Editing a nanobody against a spider mite prefoldin subunit

The target was probable prefoldin subunit 6 from the spider mite family Tetranychidae, or possibly one domain of it. The site lay where a pair of strands, joined by a short loop, met the flanking helices.

Target sequence: MESKNMSTKLADEIAKFNNLQKEYQKVCTTHQQLDEQLNENKIVKQEFDLLDESSAVYKLIGPALIKQELKEAKDNVQNRIKYISTEMKKQEELLKRIEKQQLEQKEVIGKLQKQG

Starting nanobody, 125 residues: QVQLVESGGGVVQPGRSLRLSCAASGSIGSILLMGWYRQAPGKQRELVASIIVITDSTNYADSVKGRFTISRDNSKNTMYLQMNSLKPEDTAVYYCYALTMKRLGDYFVLEKHYWGQGTQVTVSS

Numbering ran sequentially along each chain, with no antibody scheme. At the start, the nanobody's CDR3 lay along the target's Ala56 to Lys59 strand and reached the helices, while CDR1 and CDR2 met the stretch from Leu60 to Leu65. All structures were computed, and every verdict on binding came from a predicted score for the interface, with nothing measured. Each mutant was built on, and compared with, the best design so far, the incumbent.

F108I+V109Y was far inferior by the score. In CDR3, Phe108 had made a backbone hydrogen bond with the target's Tyr58, and Val109 had rested against its Leu51. The mutant could not be placed reliably, so neither edit could be singled out.

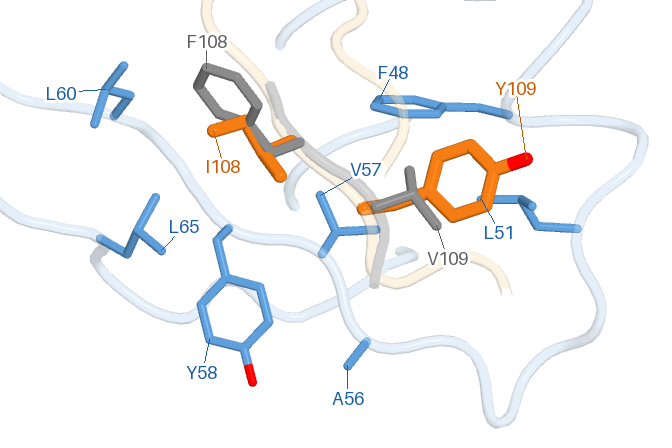
F108I+V109Y near the target's Leu51 and Tyr58, with old side chains gray, new ones orange and target residues blue. These views use one predicted model apiece and draw its polar contacts as dashes; the text follows the consensus of the predictions, so the two can differ.

S57M+Y107L was predicted to weaken binding greatly. Ser57 in CDR2 had touched the target's Pro63, while Tyr107 in CDR3 had sat among its Phe48, Val57, Lys59, Gln68, Ala73 and Val77. No dependable binding mode emerged, perhaps because leucine could not fill that pocket.

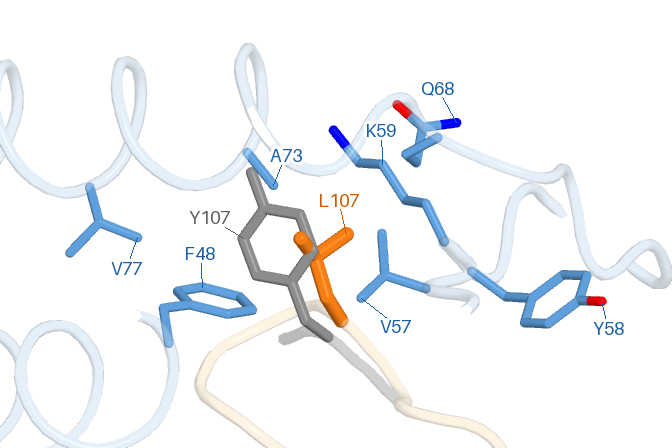
Y107L with the target's Phe48, Val57, Lys59 and Val77.

I28T left the score essentially unchanged. Neither isoleucine nor threonine at this CDR1 position touched the target consistently, and the starting design remained the incumbent.

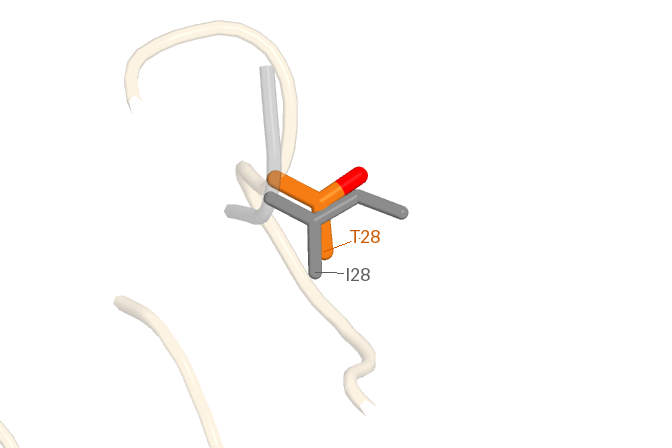
I28T, with no target residue close enough to draw.

Y107L alone was inferior by the score. The model again failed to settle on an arrangement, which suggested that the pocket needed more than a greasy side chain, probably the reach and flat face of tyrosine. The steeper fall with S57M hinted that methionine had added a cost.

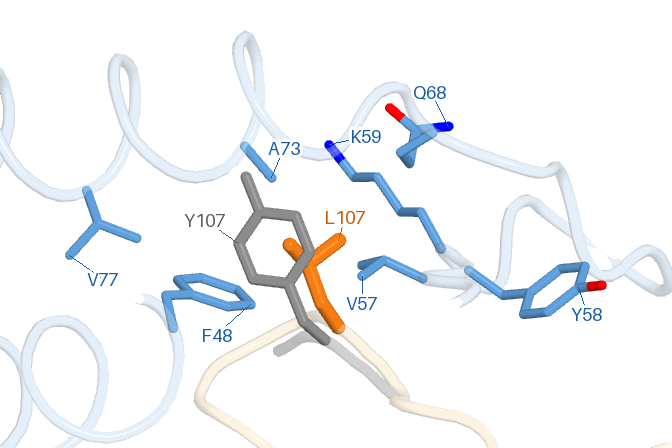
Y107L among the target's Phe48, Val57, Gln68 and Ala73.

S57G made no appreciable difference to predicted binding. Removing the side chain ended the contact with the target's Pro63, which apparently contributed little. Serine stayed.

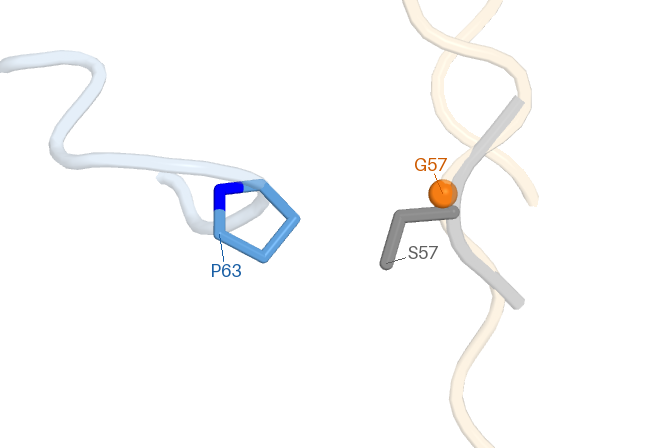
S57G beside the target's Pro63.

V109N was predicted to weaken binding. Asparagine still met the target's Leu51 and added a hydrogen bond to the backbone of its Ala56, but the nanobody's Leu110 stopped packing against that alanine. The new bond seemingly could not pay for the lost packing and a polar group beside leucine.

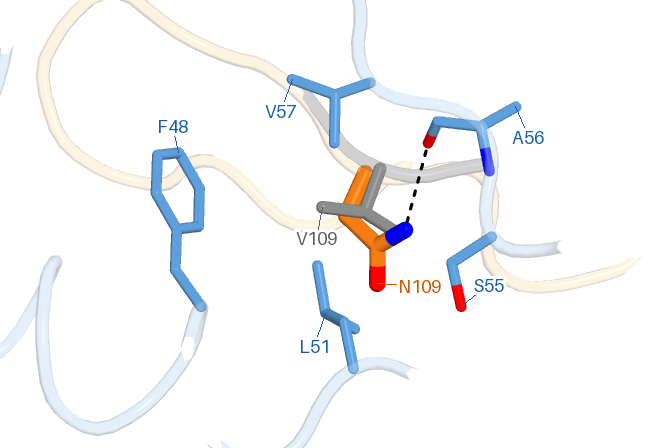
V109N near the target's Leu51 and Ala56.

With L33I, the mutant was superior by the score and became the incumbent. Leu33 in CDR1 had had no consistent partner, whereas isoleucine reached the target's Leu65. Branching closer to the backbone probably put its hydrophobic bulk in a more useful place.

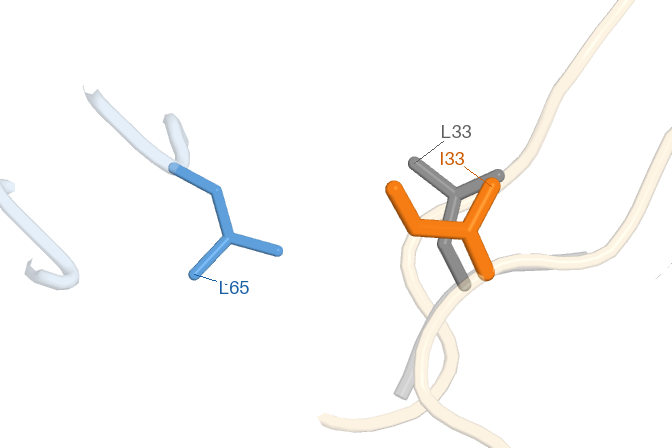
L33I next to the target's Leu65.

V109D was predicted to weaken binding sharply. Like asparagine, aspartate stayed against the target's Leu51 while the nanobody's Leu110 lost Ala56, but it offered no hydrogen bond in return. Shielding a charge from water beside a leucine was probably costlier still.

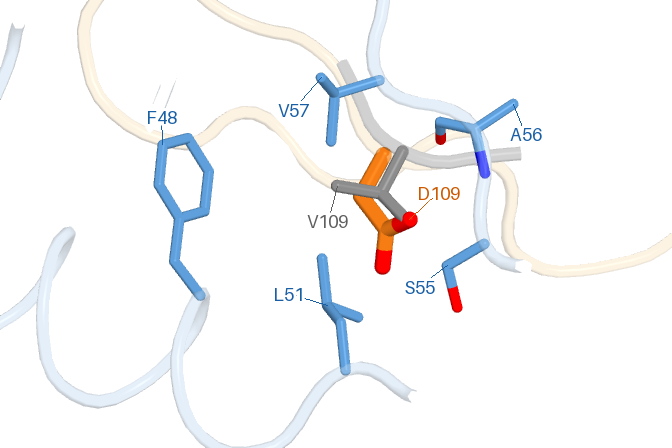
V109D near the target's Phe48, Leu51 and Ala56.

L32E was predicted to strengthen binding and joined L33I in the incumbent. Leu32 in CDR1 had leaned on the target's Leu65, yet glutamate found no regular partner. Elsewhere, the nanobody's Thr55 traded packing on Leu60 for a hydrogen bond to the Pro63 backbone, its Asp106 gained a backbone hydrogen bond with Leu60, and its Tyr107 lost Gln68. The benefit therefore looked indirect, perhaps from the loops settling differently.

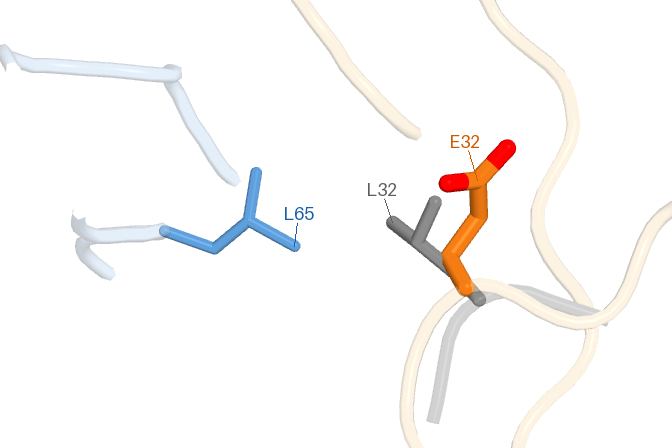
L32E with the target's Leu65.

I52P proved inferior by the score. Ile52 in CDR2 had covered the target's Ala64 and Leu65, and proline held on to neither. Its ring, which restricts the backbone and removes a hydrogen bond donor, may also have distorted the loop's base.

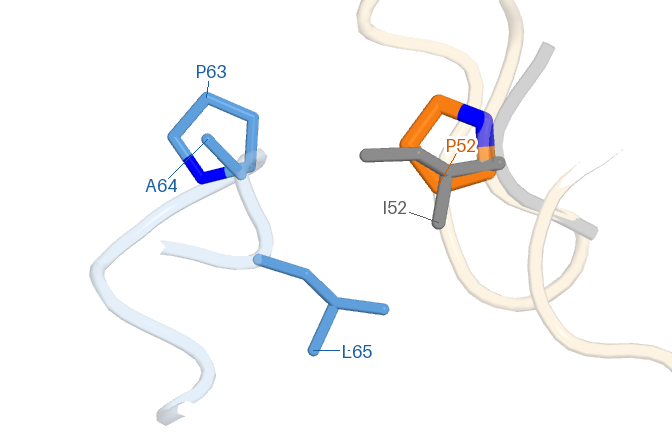
I52P near the target's Pro63, Ala64 and Leu65.

Predicted binding weakened with L104F+L110F, both in CDR3. Phe104 kept leucine's contacts with the target's Val44, Glu47 and Phe48, while Phe110 kept the backbone hydrogen bond to Ala56 but lost the packing there. The nanobody also lost the salt bridge from Lys102 to the target's Glu47 and the contact from Ile52 to Leu65. The larger rings may have displaced the loop, though their separate effects were unknown.

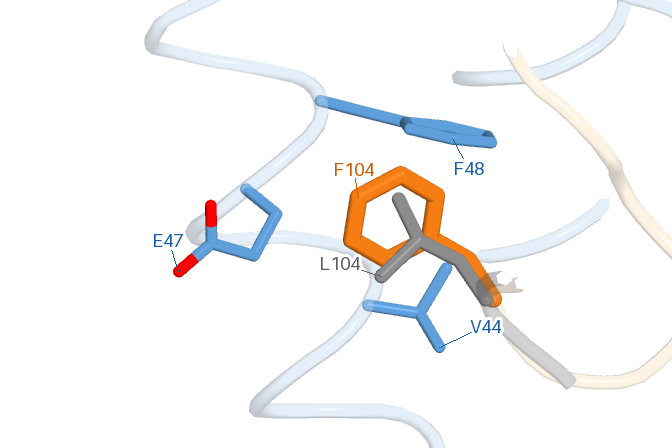
L104F against the target's Val44, Glu47 and Phe48.

L110I was inferior by the score. Isoleucine gave up both the packing and the backbone hydrogen bond with the target's Ala56 and leaned on Tyr58 instead. The nanobody's Tyr107 regained Gln68, but its Asp106 lost the backbone bond to Leu60 and its Ile52 lost Leu65. A mere change of branching seemed to loosen the pairing with the target's strand at both ends.

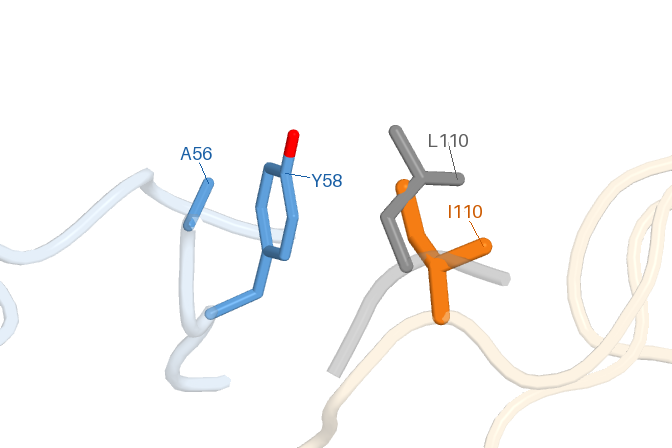
L110I with the target's Ala56 and Tyr58.

For K102L+L104F, the prediction was much weaker binding. Lys102 in CDR3 had formed the salt bridge to the target's Glu47, which leucine could not do, and Leu104 had lain on the same helix. The complex was too uncertain to read. Losing the charge was a plausible cause, but Phe104 had already appeared in an inferior mutant.

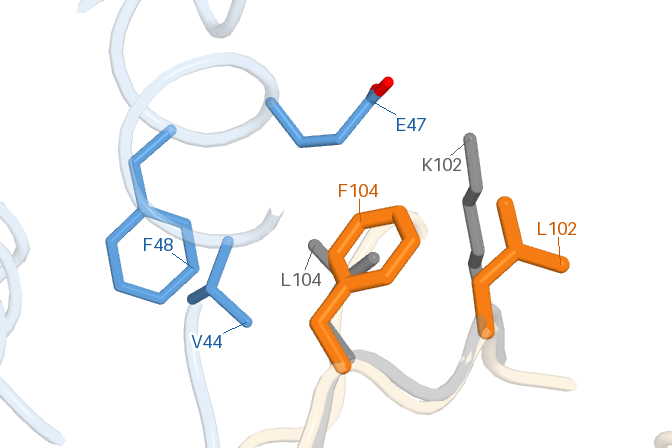
K102L+L104F near the target's Val44, Glu47 and Phe48.

Y107H was predicted to weaken binding. Histidine kept the target's Phe48, Val57, Lys59 and Ala73 and hydrogen bonded to Gln68, but lost Val77 and the hydrogen bond that tyrosine was by then making to Asn76. The nanobody's Thr55 regained Leu60, while its Leu104 lost Val44. Like leucine, the smaller ring was probably too short for the pocket.

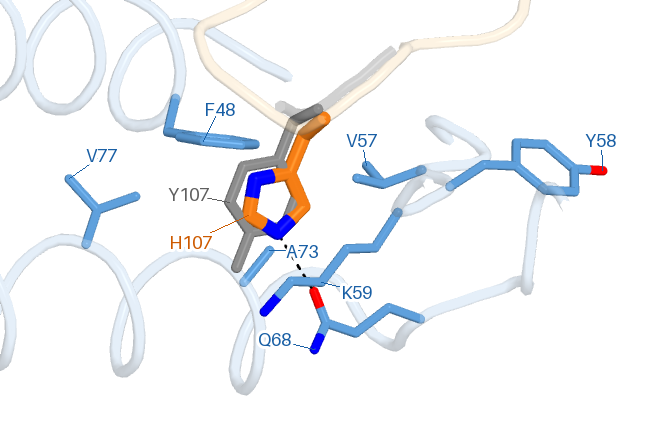
Y107H among the target's Phe48, Lys59, Gln68 and Val77.

D56G was level with the incumbent by the score and was not kept. Neither residue at this CDR2 position engaged the target steadily. The hydrogen bond from the nanobody's Tyr107 to the target's Asn76 disappeared without evident cost, suggesting that tyrosine's packing mattered more.

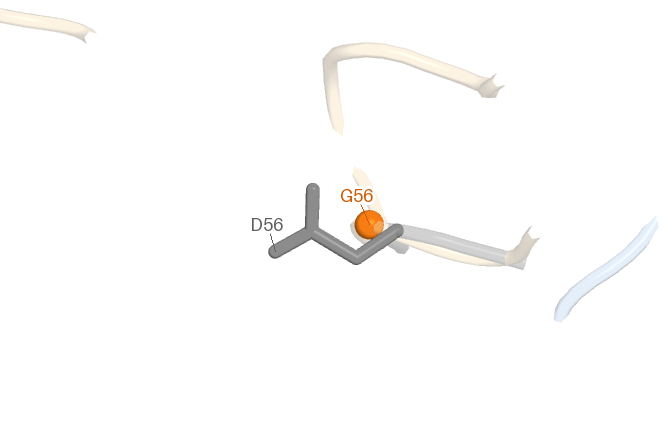
D56G, with no target residue near enough to show.

I52V+G105L was superior by the score, and both edits entered the incumbent. Val52 kept the target's Leu65 but let go of Ala64. In CDR3, Gly105 had only grazed the target's Val44, whereas leucine spread over Glu40, Asn41 and Val44. This added cover on the helix was the likelier source of the gain, although neither edit was tested alone.

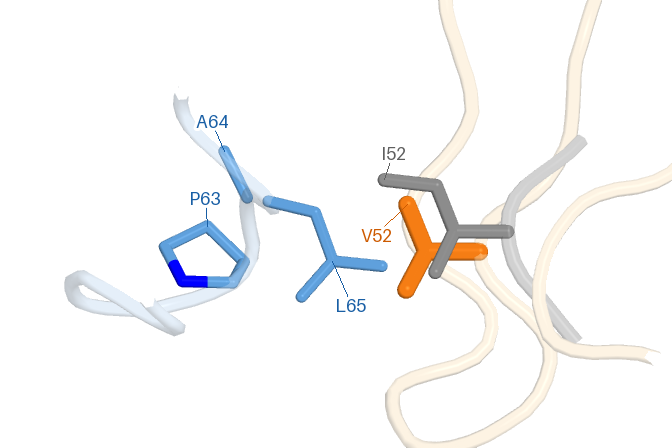
I52V near the target's Pro63, Ala64 and Leu65.

L110I, made on this new incumbent, was far inferior by the score. Isoleucine again exchanged the target's Ala56 for Tyr58. The nanobody's Asp106 again lost its backbone bond to Leu60, and gaining packing and a salt bridge with Lys59 did not compensate. The repeat supported the idea that leucine's shape helped hold the strands together.

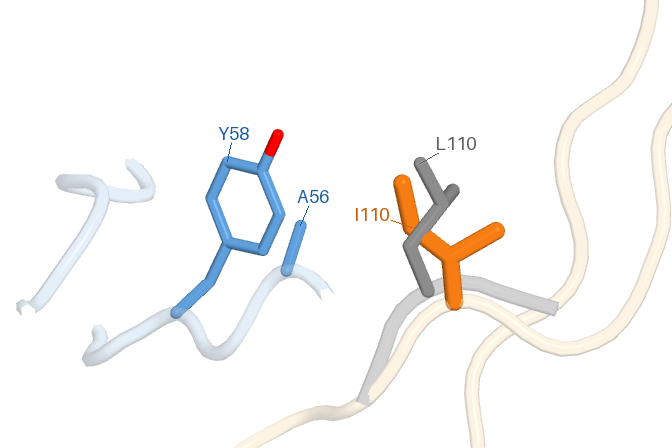
L110I beside the target's Ala56 and Tyr58.

Y107H+F108M was predicted to weaken binding severely. Tyr107 had filled its pocket, and Phe108 had bonded to the target's Tyr58 backbone while also resting on Leu65. The mutant yielded no trustworthy placement. Histidine alone had cost less on an earlier incumbent, so losing the phenyl ring may have compounded the damage.

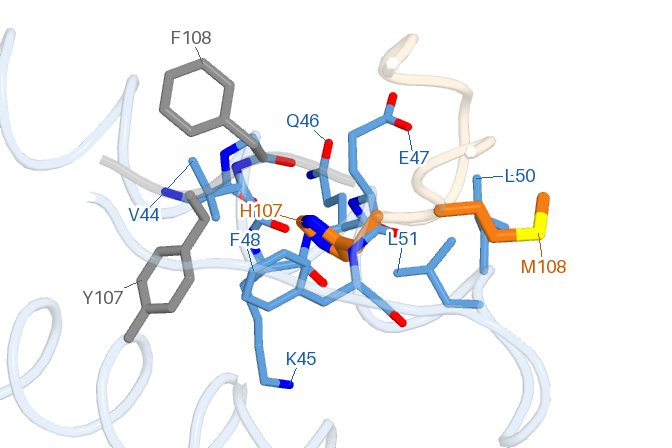
Y107H+F108M laid onto the earlier design's pose, with the target's Val44, Glu47, Phe48 and Leu51.

The best design overall carried L32E+L33I+I52V+G105L. It was far superior to the start by the score, and its interface was predicted with confidence.

Final nanobody: QVQLVESGGGVVQPGRSLRLSCAASGSIGSIEIMGWYRQAPGKQRELVASIVVITDSTNYADSVKGRFTISRDNSKNTMYLQMNSLKPEDTAVYYCYALTMKRLLDYFVLEKHYWGQGTQVTVSS

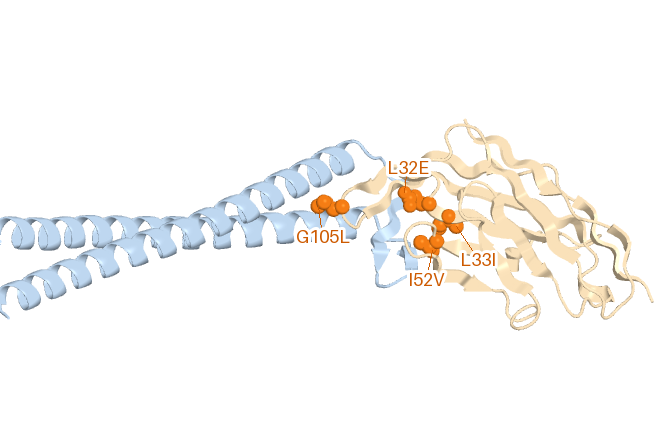
The whole final complex, with the target pale blue, the nanobody pale orange and the side chains that differ from the start as orange spheres.

The predictions favored a CDR3 running along the target's strand, with backbone hydrogen bonds from the nanobody's Asp106, Phe108 and Leu110 to the target's Leu60, Tyr58 and Ala56. They favored a long aromatic side chain at 107, tyrosine, in the pocket around Phe48, Val57 and Val77, a small hydrophobic one at 109 against Leu51, and leucine specifically at 110. On the helices, the best design placed Leu104 and Leu105 around the target's Val44, with salt bridges from Lys102 to Glu47 and from Asp106 to Arg80. The target's Leu65 suited hydrophobic cover from the nanobody's Ile33, Val52, Met101 and Phe108, while position 32 did better as glutamate, out of steady contact.

The edits to avoid, by these predictions, were shorter side chains at 107, polar or charged ones at 109, isoleucine at 110 and proline at 52. Replacing Lys102 or Phe108, or putting phenylalanine at 104 or 110, fared poorly too, but only ever in combinations. The single edits tried at 28, 56 and 57 made little difference.